The target is a DUF4390 domain-containing protein from a Methylococcaceae bacterium: MLQNDEYVLAADLDYHFSEQATEALKNGVPLFWNIKIKVKKRRNFWFDKTEEKHEIRYRLQYHALLKMYRVRNENTHIVSNFSTLTAALDGMATIRNLPVIQKSKLLPNALYLVDIKIDFEDSELPLPLQTQVILNSQWQLSSNWTQWTLSNETH

The starting binder is a nanobody: QVQLVESGGGLVQAGGSLRLSCAASGYTFSIEAMGWYRQAPGKERELVAGIDYINGRTYYADSVKGRFTISRDNAKNTVYLQMNSLKPEDTAVYYCAARDDSTDEFKYWGQGTQVTVSS

Folding the sequences together gives this model.
């Protein structure tokens, strides 16, 4: 017997990263991203309507004493440590079993979509670096929105 | 934090063409949709065309379908409205509008550009 289950999201994201961002990270500058997730309902002849919003906020920081990259989920305060930058980025890029909308909220015969974006928080940079973000491609660390059709497959 | 500036309006003879541009500045990364509205004297503001930045879908009022085309450039900071086969009924102030990720409603508006179509 099935209960009122939620749709869960599984996704593998790609972070944009650069040599200057790596250098800042190695010098102890913390970097912040928001993974923004929206569930939308398609409307005939108009823009899609947002039904649910979710955010996952990550802080990435290098700890020189430990020689480790620390990823903190700013929503849950769970901390993970990684020996390499690549492993830390992969950890932040992996979404598994994230509840996004209750099945009971879905209308029959309506089309639903999931939009996902990685948003770099340039406002958290030290002020000298903030002035570079608009003009310097090394600090363009956000992704574009990606859209998917809501699937019945759950994990 | 988003500013919109329209250009390209003017006087044109019926049957002619104009291309409107809307340049966005400020925190443009957050823009999810842009649209063109128009308002003729004594009438309510109406949607003319819109484009969804996420999926590329476009929307048109019935009165302009087949004559107007909305598009954006690769930088995604500028949206265009190509207006062909213009009629005197298209005379209005045309407004660019934008929506960010905080709401489903258009909240940023330009100052408007006058389009006048003479017979």
């Amino acid at each position: 017997m099935l209960q009122n289950d939620e749709y869960v999201l599984a996704a593998d994201l790609d972070y944009h990263f650069s040599e200057q961002a790596t250098e800042a990270l190695k010098n102890g500058v913390p970097l912040f991203w928001n993974i923004k997730i929206k569930v939308k309902k398609r409307r005939n002849f108009w823009f899609d309507k947002t039904e649910e919003k979710h955010e996952i906020r990550y802080r990435l920081q290098y700890h020189a004493l430990l020689k480790m990259y620390r990823v903190r989920n700013e929503n849950t305060h769970i901390v993970s440590n990684f020996s390499t930058l690549t492993a830390a980025l992969d950890g932040m890029a992996t979404i598994r079993n994230l509840p996004v909308i209750q099945k009971s909220k879905l209308l029959p015969n309506a089309l639903y979509l999931v939009d996902i974006k990685i948003d770099f928080e340039d406002s958290e940079l030290p002020l000298p670096l903030q002035t570079q973000v608009i003009l310097n491609s090394q600090w363009q660390l956000s992704s574009n929105w990606t859209q998917w059709t809501l699937s019945n497959e759950t994990h | 934090q988003v500013q919109l500036v329209e250009s390209g309006g003017g006087l044109v003879q019926a049957g002619g063409s104009l291309r409107l541009s809307c340049a966005a500045s400020g925190y443009t990364f957050s823009i999810e949709a842009m649209g063109w509205y128009r308002q003729a004297p004594g009438k309510e503001r109406e949607l003319v065309a819109g484009i969804d930045y996420i999926n590329g879908r476009t929307y048109y009022a019935d009165s302009v379908k087949g004559r107007f085309t909305i598009s954006r450039d690769n930088a995604k900071n500028t949206v265009y409205l190509q207006m062909n086969s213009l009629k005197p009924e298209d005379t209005a102030v045309y407004y660019c509008a934008a929506r960010d990720d905080s709401t489903d409603e258009f909240k940023y508006w330009g100052q408007g550009t006058q389009v006048t179509v003479s017979s």

The target's site includes strands carrying Lys36, Lys38, Lys40, Lys53 and Lys117, a loop displaying the aromatic Phe45, Trp46 and Phe47, and another loop bearing Trp145. Residues are numbered sequentially along each chain, without an antibody numbering scheme. All structures here are predicted, and every verdict on binding is computed from them rather than measured. Each variant is built on and compared with the baseline, the best design so far.

What happens with histidine in place of the binder's Tyr27 and lysine in place of Asp101? Tyr27, in CDR1, has no steady contact. Asp101, in CDR3, forms a salt bridge with the target's Lys36 and a backbone hydrogen bond to Lys38, and lies near Asp119. Predicted affinity is far lower, and no reliable pose emerges. A positive charge among the target's lysines is a plausible cause.

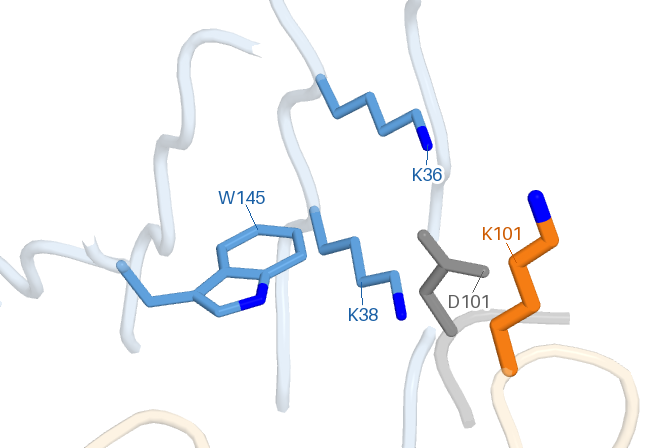
Lysine in place of Asp101 by the target's Lys36, Lys38 and Trp145, with the old side chain gray, the new one orange and target residues blue. These views use one predicted model apiece and draw its polar contacts as dashes; the text follows the consensus of the predictions, so the two can differ.

How does the binder fare with phenylalanine in place of Tyr27, serine in place of Ile54 and glutamate in place of Asp104? Ile54, in CDR2, rests against the target's Asp115, Trp145 and Gln147, while Asp104, in CDR3, hydrogen-bonds to Thr50. The modelled interface deteriorates sharply, leaving no trustworthy pose. Serine may be too small to replace the packing, and glutamate too long for the hydrogen bonds.

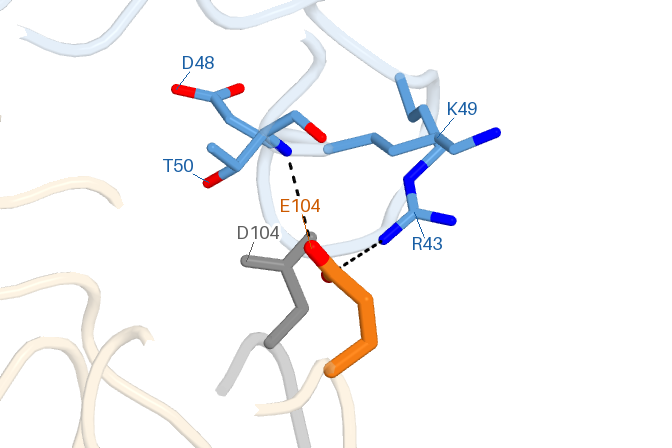
Glutamate in place of Asp104, near the target's Asp48, Lys49 and Thr50.

What about isoleucine in place of Glu32 and tyrosine in place of Asp104? The binder's Glu32, in CDR1, pairs with the target's Lys38 and Lys40, and Asp104 holds Thr50. The change is expected to reduce affinity greatly, and the binder cannot be placed with confidence. Removing two acids opposite a basic surface probably costs electrostatic attraction.

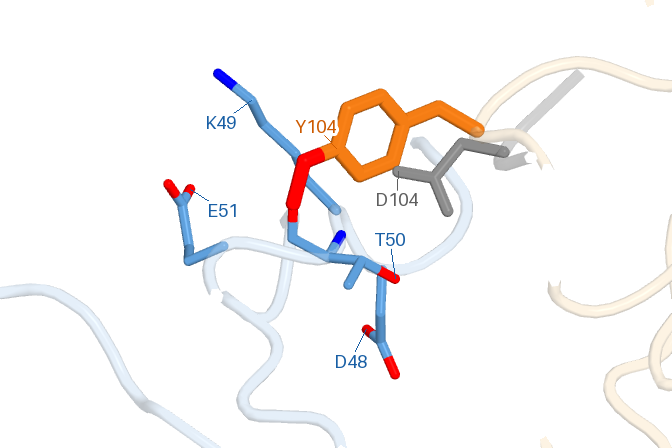
Tyrosine in place of Asp104, near the target's Lys49, Thr50 and Glu51.

What follows from tryptophan in place of Ile54, alanine in place of Tyr59 and glutamine in place of Asp104? Alongside the contacts of Ile54 and Asp104 just described, the binder's Tyr59, in CDR2, lies against the target's Trp46 and Phe47. Predicted affinity decreases steeply, with no dependable pose. Crowding at 54, lost aromatic packing at 59 and lost charge at 104 could each contribute.

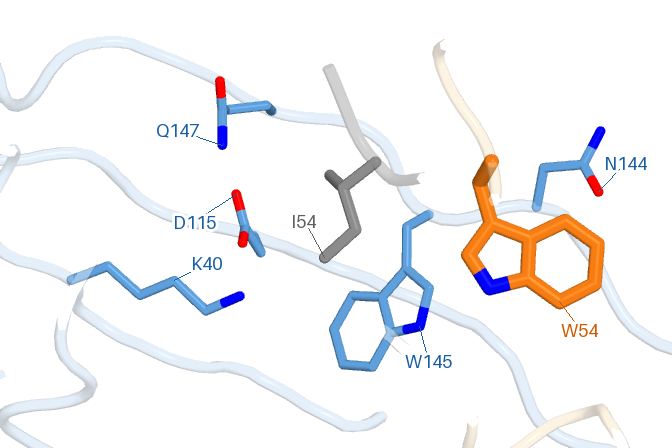
Tryptophan in place of Ile54, overlaid on the baseline's pose by the target's Asp115, Trp145 and Gln147.

Suppose the binder has methionine in place of Ile51, glutamate in place of Tyr59 and glutamate in place of Asp101: what then? Ile51 grazes the target's Phe47, Tyr59 meets Trp46 and Phe47, and Asp101 pairs with Lys36. The combination is predicted to be very harmful, and the pose becomes uncertain. Glutamate at 59 seems a poor partner for aromatic rings, though its effect is not isolated.

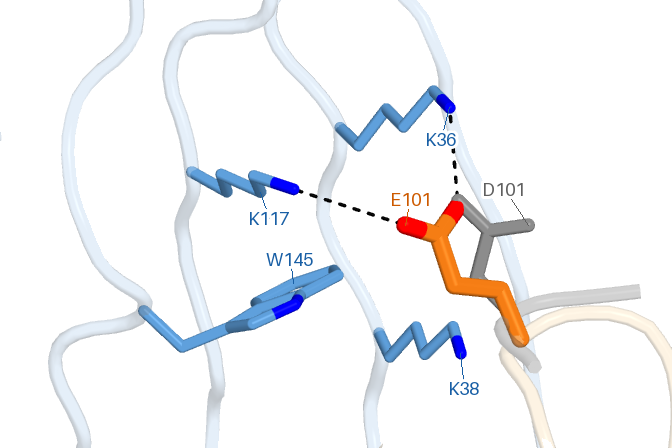
Glutamate in place of Asp101, near the target's Lys36, Lys38 and Lys117.

What comes of asparagine in place of Phe29 and leucine in place of Ser102? The binder's Phe29, in CDR1, only brushes the target's Lys117, and Ser102, in CDR3, makes a backbone hydrogen bond to Lys53. The pair is predicted to be harmless but no real gain, so the baseline stays. Asn29 adds a backbone hydrogen bond to Lys117. Leu102 keeps the bond to Lys53, which apparently does not need serine.

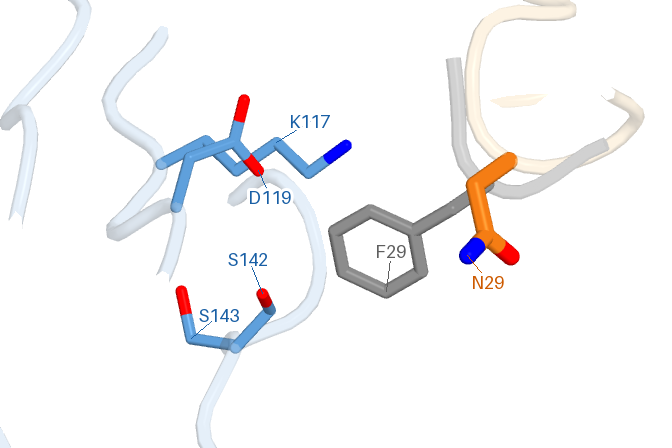
Asparagine in place of Phe29, near the target's Lys117, Asp119 and Ser142.

What is the effect of aspartate in place of Glu32 and phenylalanine in place of Tyr53? The binder's Glu32 bridges to the target's Lys38 and Lys40, whereas its Tyr53, in CDR2, has no lasting contact. The modelled interface improves greatly, and this variant becomes the baseline.

Asp32 gives up both salt bridges and only skims Lys38, and Phe53 makes no steady contact either. The gains appear elsewhere. The binder's Phe29 now packs against the target's Ile134, and Asp101 trades Lys36 for a salt bridge with Lys117 and a hydrogen bond to Trp145. The shorter acid may let the loops settle differently, but neither mutation is tested alone.

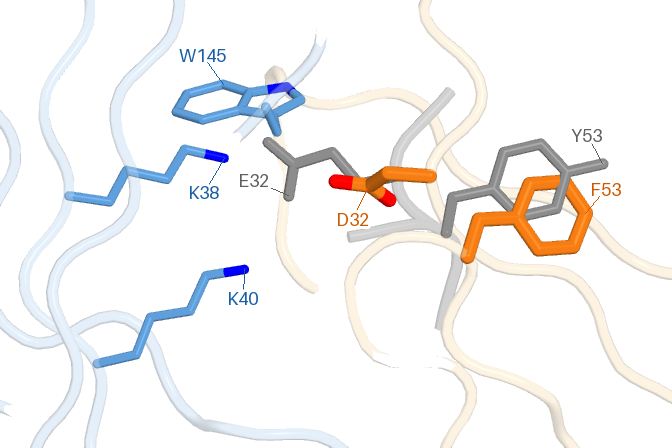
Aspartate in place of Glu32 and phenylalanine in place of Tyr53, with the target's Lys38, Lys40 and Trp145.

How do asparagine in place of Phe29, glutamate in place of Asp32 and leucine in place of Phe53 compare? In the baseline, Phe29 leans on the target's Ile134, Asp32 skims Lys38, and Phe53 has no regular partner. Predicted affinity is lower. Asn29 bonds to Lys117 through the backbone, Leu53 finds no partner, and Glu32 restores the bridges to Lys38 and Lys40. Meanwhile the binder's Asp101 returns to Lys36, leaving Lys117 and Trp145. This suggests that position 32 influences where Asp101 sits, and that extra salt bridges need not help.

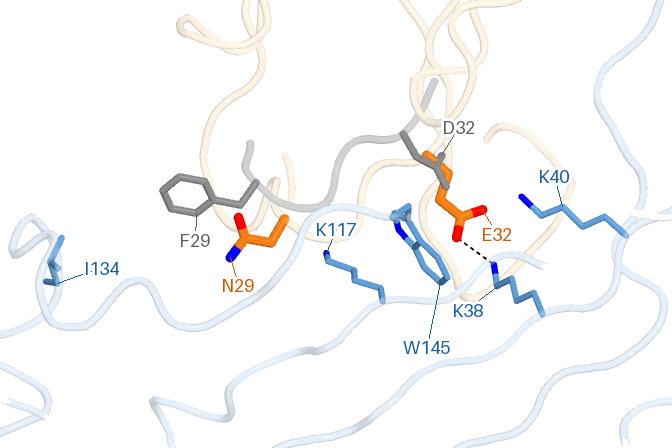
Asparagine in place of Phe29 and glutamate in place of Asp32, with the target's Lys38, Lys40, Lys117 and Ile134.

What results from alanine in place of Gly50, glutamate in place of Tyr59 and isoleucine in place of Phe106? All three binder residues face the target's Phe47: Gly50, in CDR2, touches it lightly, while Tyr59 and CDR3's Phe106 pack against it. Tyr59 also meets Trp46. Predicted affinity falls a long way, and no convincing pose remains. Losing two rings around the target's aromatic loop is the likeliest explanation.

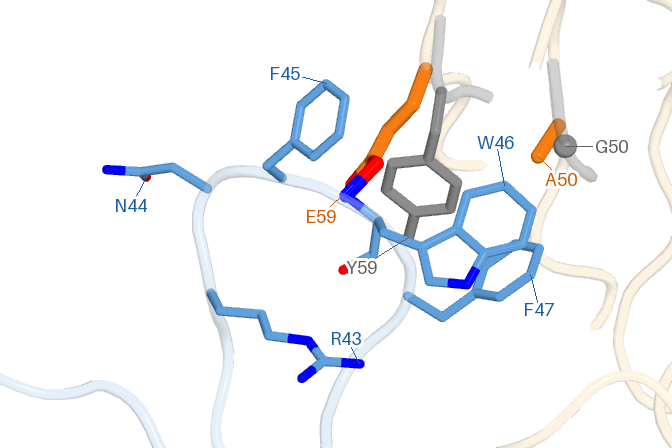
Glutamate in place of Tyr59 and alanine in place of Gly50, by the target's Phe45, Trp46 and Phe47.

And with tyrosine in place of Phe29, arginine in place of Asp32 and glutamate in place of Asp104? The original residues contact the target's Ile134, Lys38 (faintly) and Thr50, respectively. These mutations are expected to reduce affinity severely, and the pose is unresolved. Arginine may be repelled by the target's Lys38 and Lys40, although the other mutations could share the blame.

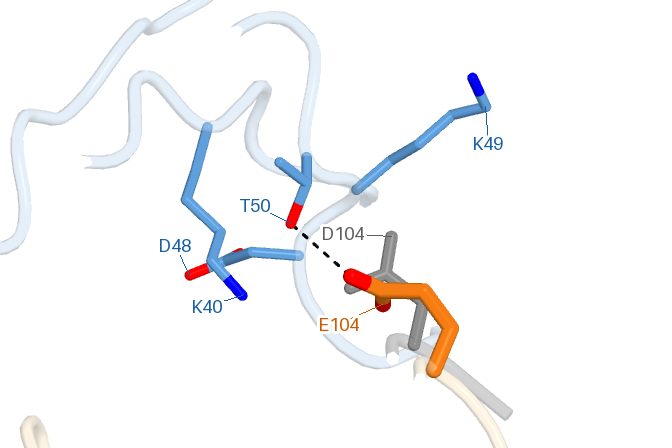
Glutamate in place of Asp104, near the target's Lys40, Asp48 and Thr50.

What does glycine do in place of both Asp52 and Asp104? The binder's Asp52, in CDR2, packs against the target's Phe47 but sits near the like-charged Asp48, and Asp104 bonds to Thr50. The modelled interface deteriorates badly, with no credible pose. Any relief from repulsion is presumably outweighed by lost contacts and looser loops.

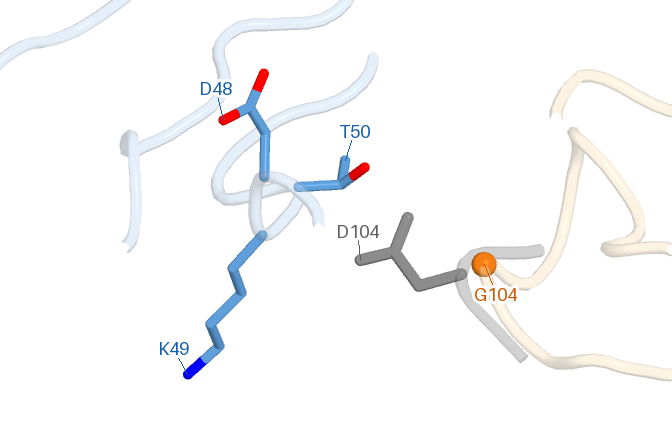
Glycine in place of Asp104, overlaid on the baseline's pose by the target's Asp48, Lys49 and Thr50.

Where do asparagine in place of Phe29, alanine in place of Gly50 and aspartate in place of Ser102 lead? Phe29 rests on the target's Ile134, Gly50 grazes Phe47, and Ser102 has its backbone bond to Lys53. Predicted affinity increases, and all three mutations pass into the new baseline.

Asn29 makes a backbone hydrogen bond to Lys117, Ala50 packs against Phe47, and Asp102 keeps the Lys53 bond while adding a salt bridge to Lys36. The binder's Asn55, Arg57 and Tyr59 gain hydrogen bonds to the target's Asp48 and the backbones of Arg43 and Trp46, respectively, though Asp104 loses its bond to the Thr50 backbone. Asp102 plausibly helps by serving the lysine that Asp101 left, but the credit cannot be divided.

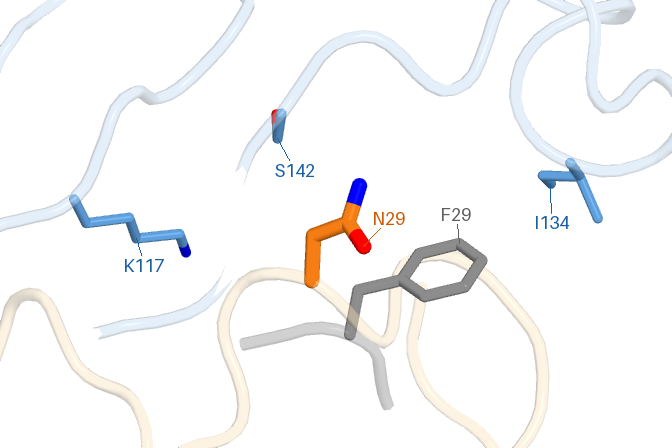
Asparagine in place of Phe29, near the target's Lys117, Ile134 and Ser142.

How does CDR2 respond to arginine in place of Ile54, arginine in place of Asn55 and glutamine in place of Arg57? Ile54 packs against the target's Asp115, Trp145 and Gln147, Asn55 hydrogen-bonds to Asp48 and Gln147, and Arg57 lies along Arg42 and bonds to the Arg43 backbone. Predicted affinity is much lower. Arg54 gains a salt bridge to Asp115 but approaches Lys40, Arg55 sits against Arg42, and Gln57 holds no steady contact. The new bridge seems unable to repay the repulsion and the lost packing and hydrogen bonds.

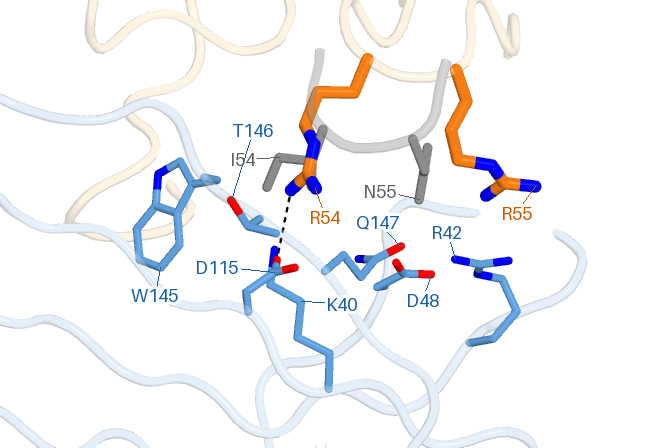
Arginine in place of Ile54 and Asn55, with the target's Lys40, Arg42, Asp48 and Asp115.

What changes with valine in place of Tyr27, phenylalanine in place of Ile54 and glycine in place of Asp104? In this baseline Tyr27 packs against the target's Ile134, Ile54 sits by Trp145, and Asp104 bridges to Lys38 and Lys53 while bonding to Thr50. The set is predicted to be strongly harmful, and no firm pose is found. Glycine cannot make those salt bridges, and the other two mutations may disturb packing.

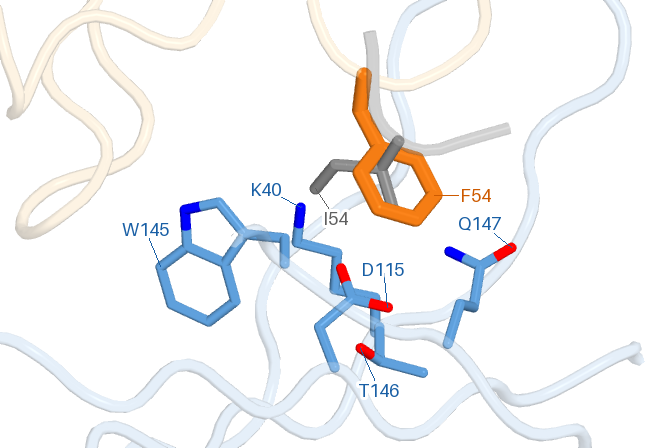
Phenylalanine in place of Ile54, near the target's Asp115, Trp145 and Gln147.

What difference do threonine in place of Ser30 and leucine in place of Ala50 make? The binder's Ser30, in CDR1, brushes the target's Lys117, and Ala50 packs against Phe47. Predicted affinity is essentially unchanged, and the baseline is kept. Thr30 behaves like serine. Leu50 reaches Trp46 as well as Phe47, but the binder's framework Leu47 loses Trp46, and Asp104 loses its bridge to Lys53. The larger side chain appears to exchange one contact for another.

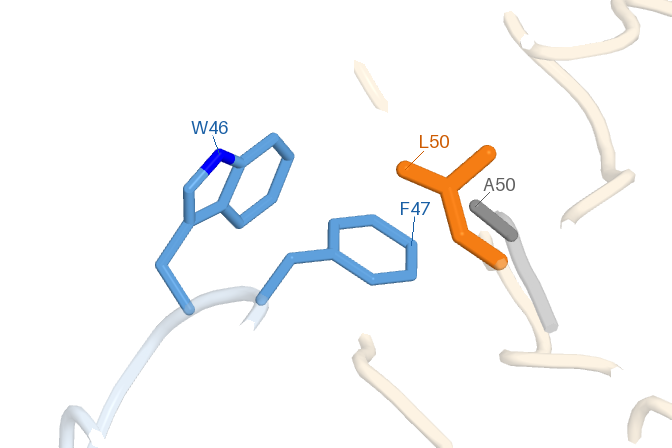
Leucine in place of Ala50, by the target's Trp46 and Phe47.

How about threonine in place of Ile51, glutamine in place of Arg99 and asparagine in place of Asp101? Ile51 grazes the target's Phe47, and CDR3's Arg99 packs against it, near the like-charged Lys40. Asp101 engages Lys38, Lys117 and Trp145. The modelled interface deteriorates markedly. Thr51 and Gln99 only skim Phe47, and Asn101 has just faint contact with Lys38 and Lys53. The binder's Asp32 gains a bridge to Lys38, but Tyr27, Asn55 and Asp104 lose contacts. Lost charge at 101 and lost packing at 99 probably both matter.

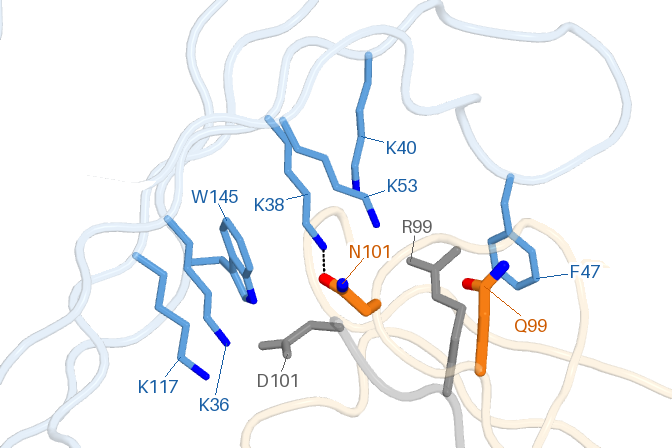
Asparagine in place of Asp101 and glutamine in place of Arg99, with the target's Lys38, Phe47, Lys117 and Trp145.

What do glutamate in place of Asp101 and leucine in place of Asp104 bring? Asp101 contacts the target's Lys38, Lys117 and Trp145, and Asp104 holds Lys38, Lys53 and Thr50. Predicted affinity decreases. Glu101 preserves the aspartate's contacts and adds a bridge to Lys36, though it nears the target's Asp119. Leu104 merely brushes Lys38 and Thr50, so the missing acid at 104 is the more likely cause.

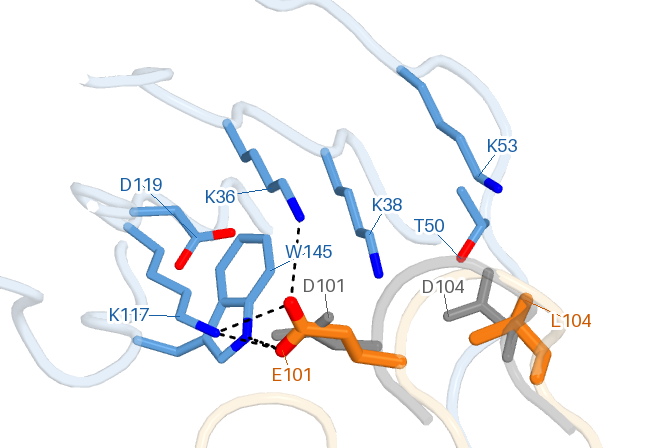
Glutamate in place of Asp101 and leucine in place of Asp104, with the target's Lys36, Lys38, Thr50, Lys53 and Lys117.

The best design overall carries Asn29, Asp32, Ala50, Phe53 and Asp102. Its interface is confidently modelled, and its predicted affinity is far higher than that of the start: QVQLVESGGGLVQAGGSLRLSCAASGYTNSIDAMGWYRQAPGKERELVAAIDFINGRTYYADSVKGRFTISRDNAKNTVYLQMNSLKPEDTAVYYCAARDDDTDEFKYWGQGTQVTVSS

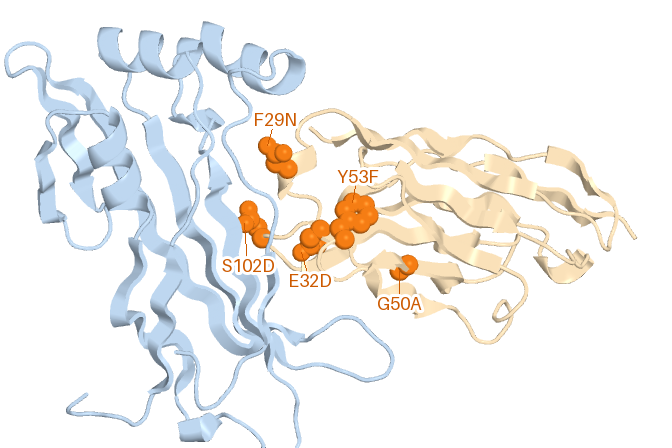
The final complex, with the target pale blue, the binder pale orange and the side chains that differ from the start as orange spheres.

Against this target, the predictions favor an acidic CDR3 facing the lysines: Asp101 for the target's Lys117 and Trp145, Asp102 for Lys36, and Asp104 for Lys38, Lys53 and Thr50. They also favor packing around the target's Trp46 and Phe47, supplied by the rings of the binder's Tyr59 and Phe106, by Leu47 and Arg99, and by alanine or leucine at 50. In CDR2, the models favor keeping Ile54 against the target's Trp145 and Asn55 bonded to Asp48 and Gln147. The short Asp32, together with Phe53, is preferred despite little direct contact.

The predictions argue against adding positive charge near the target's lysines and arginines, placing an acid at 59, and replacing Ile54 or Asp104. Because every variant combines mutations, these are recurring patterns rather than isolated effects of single residues.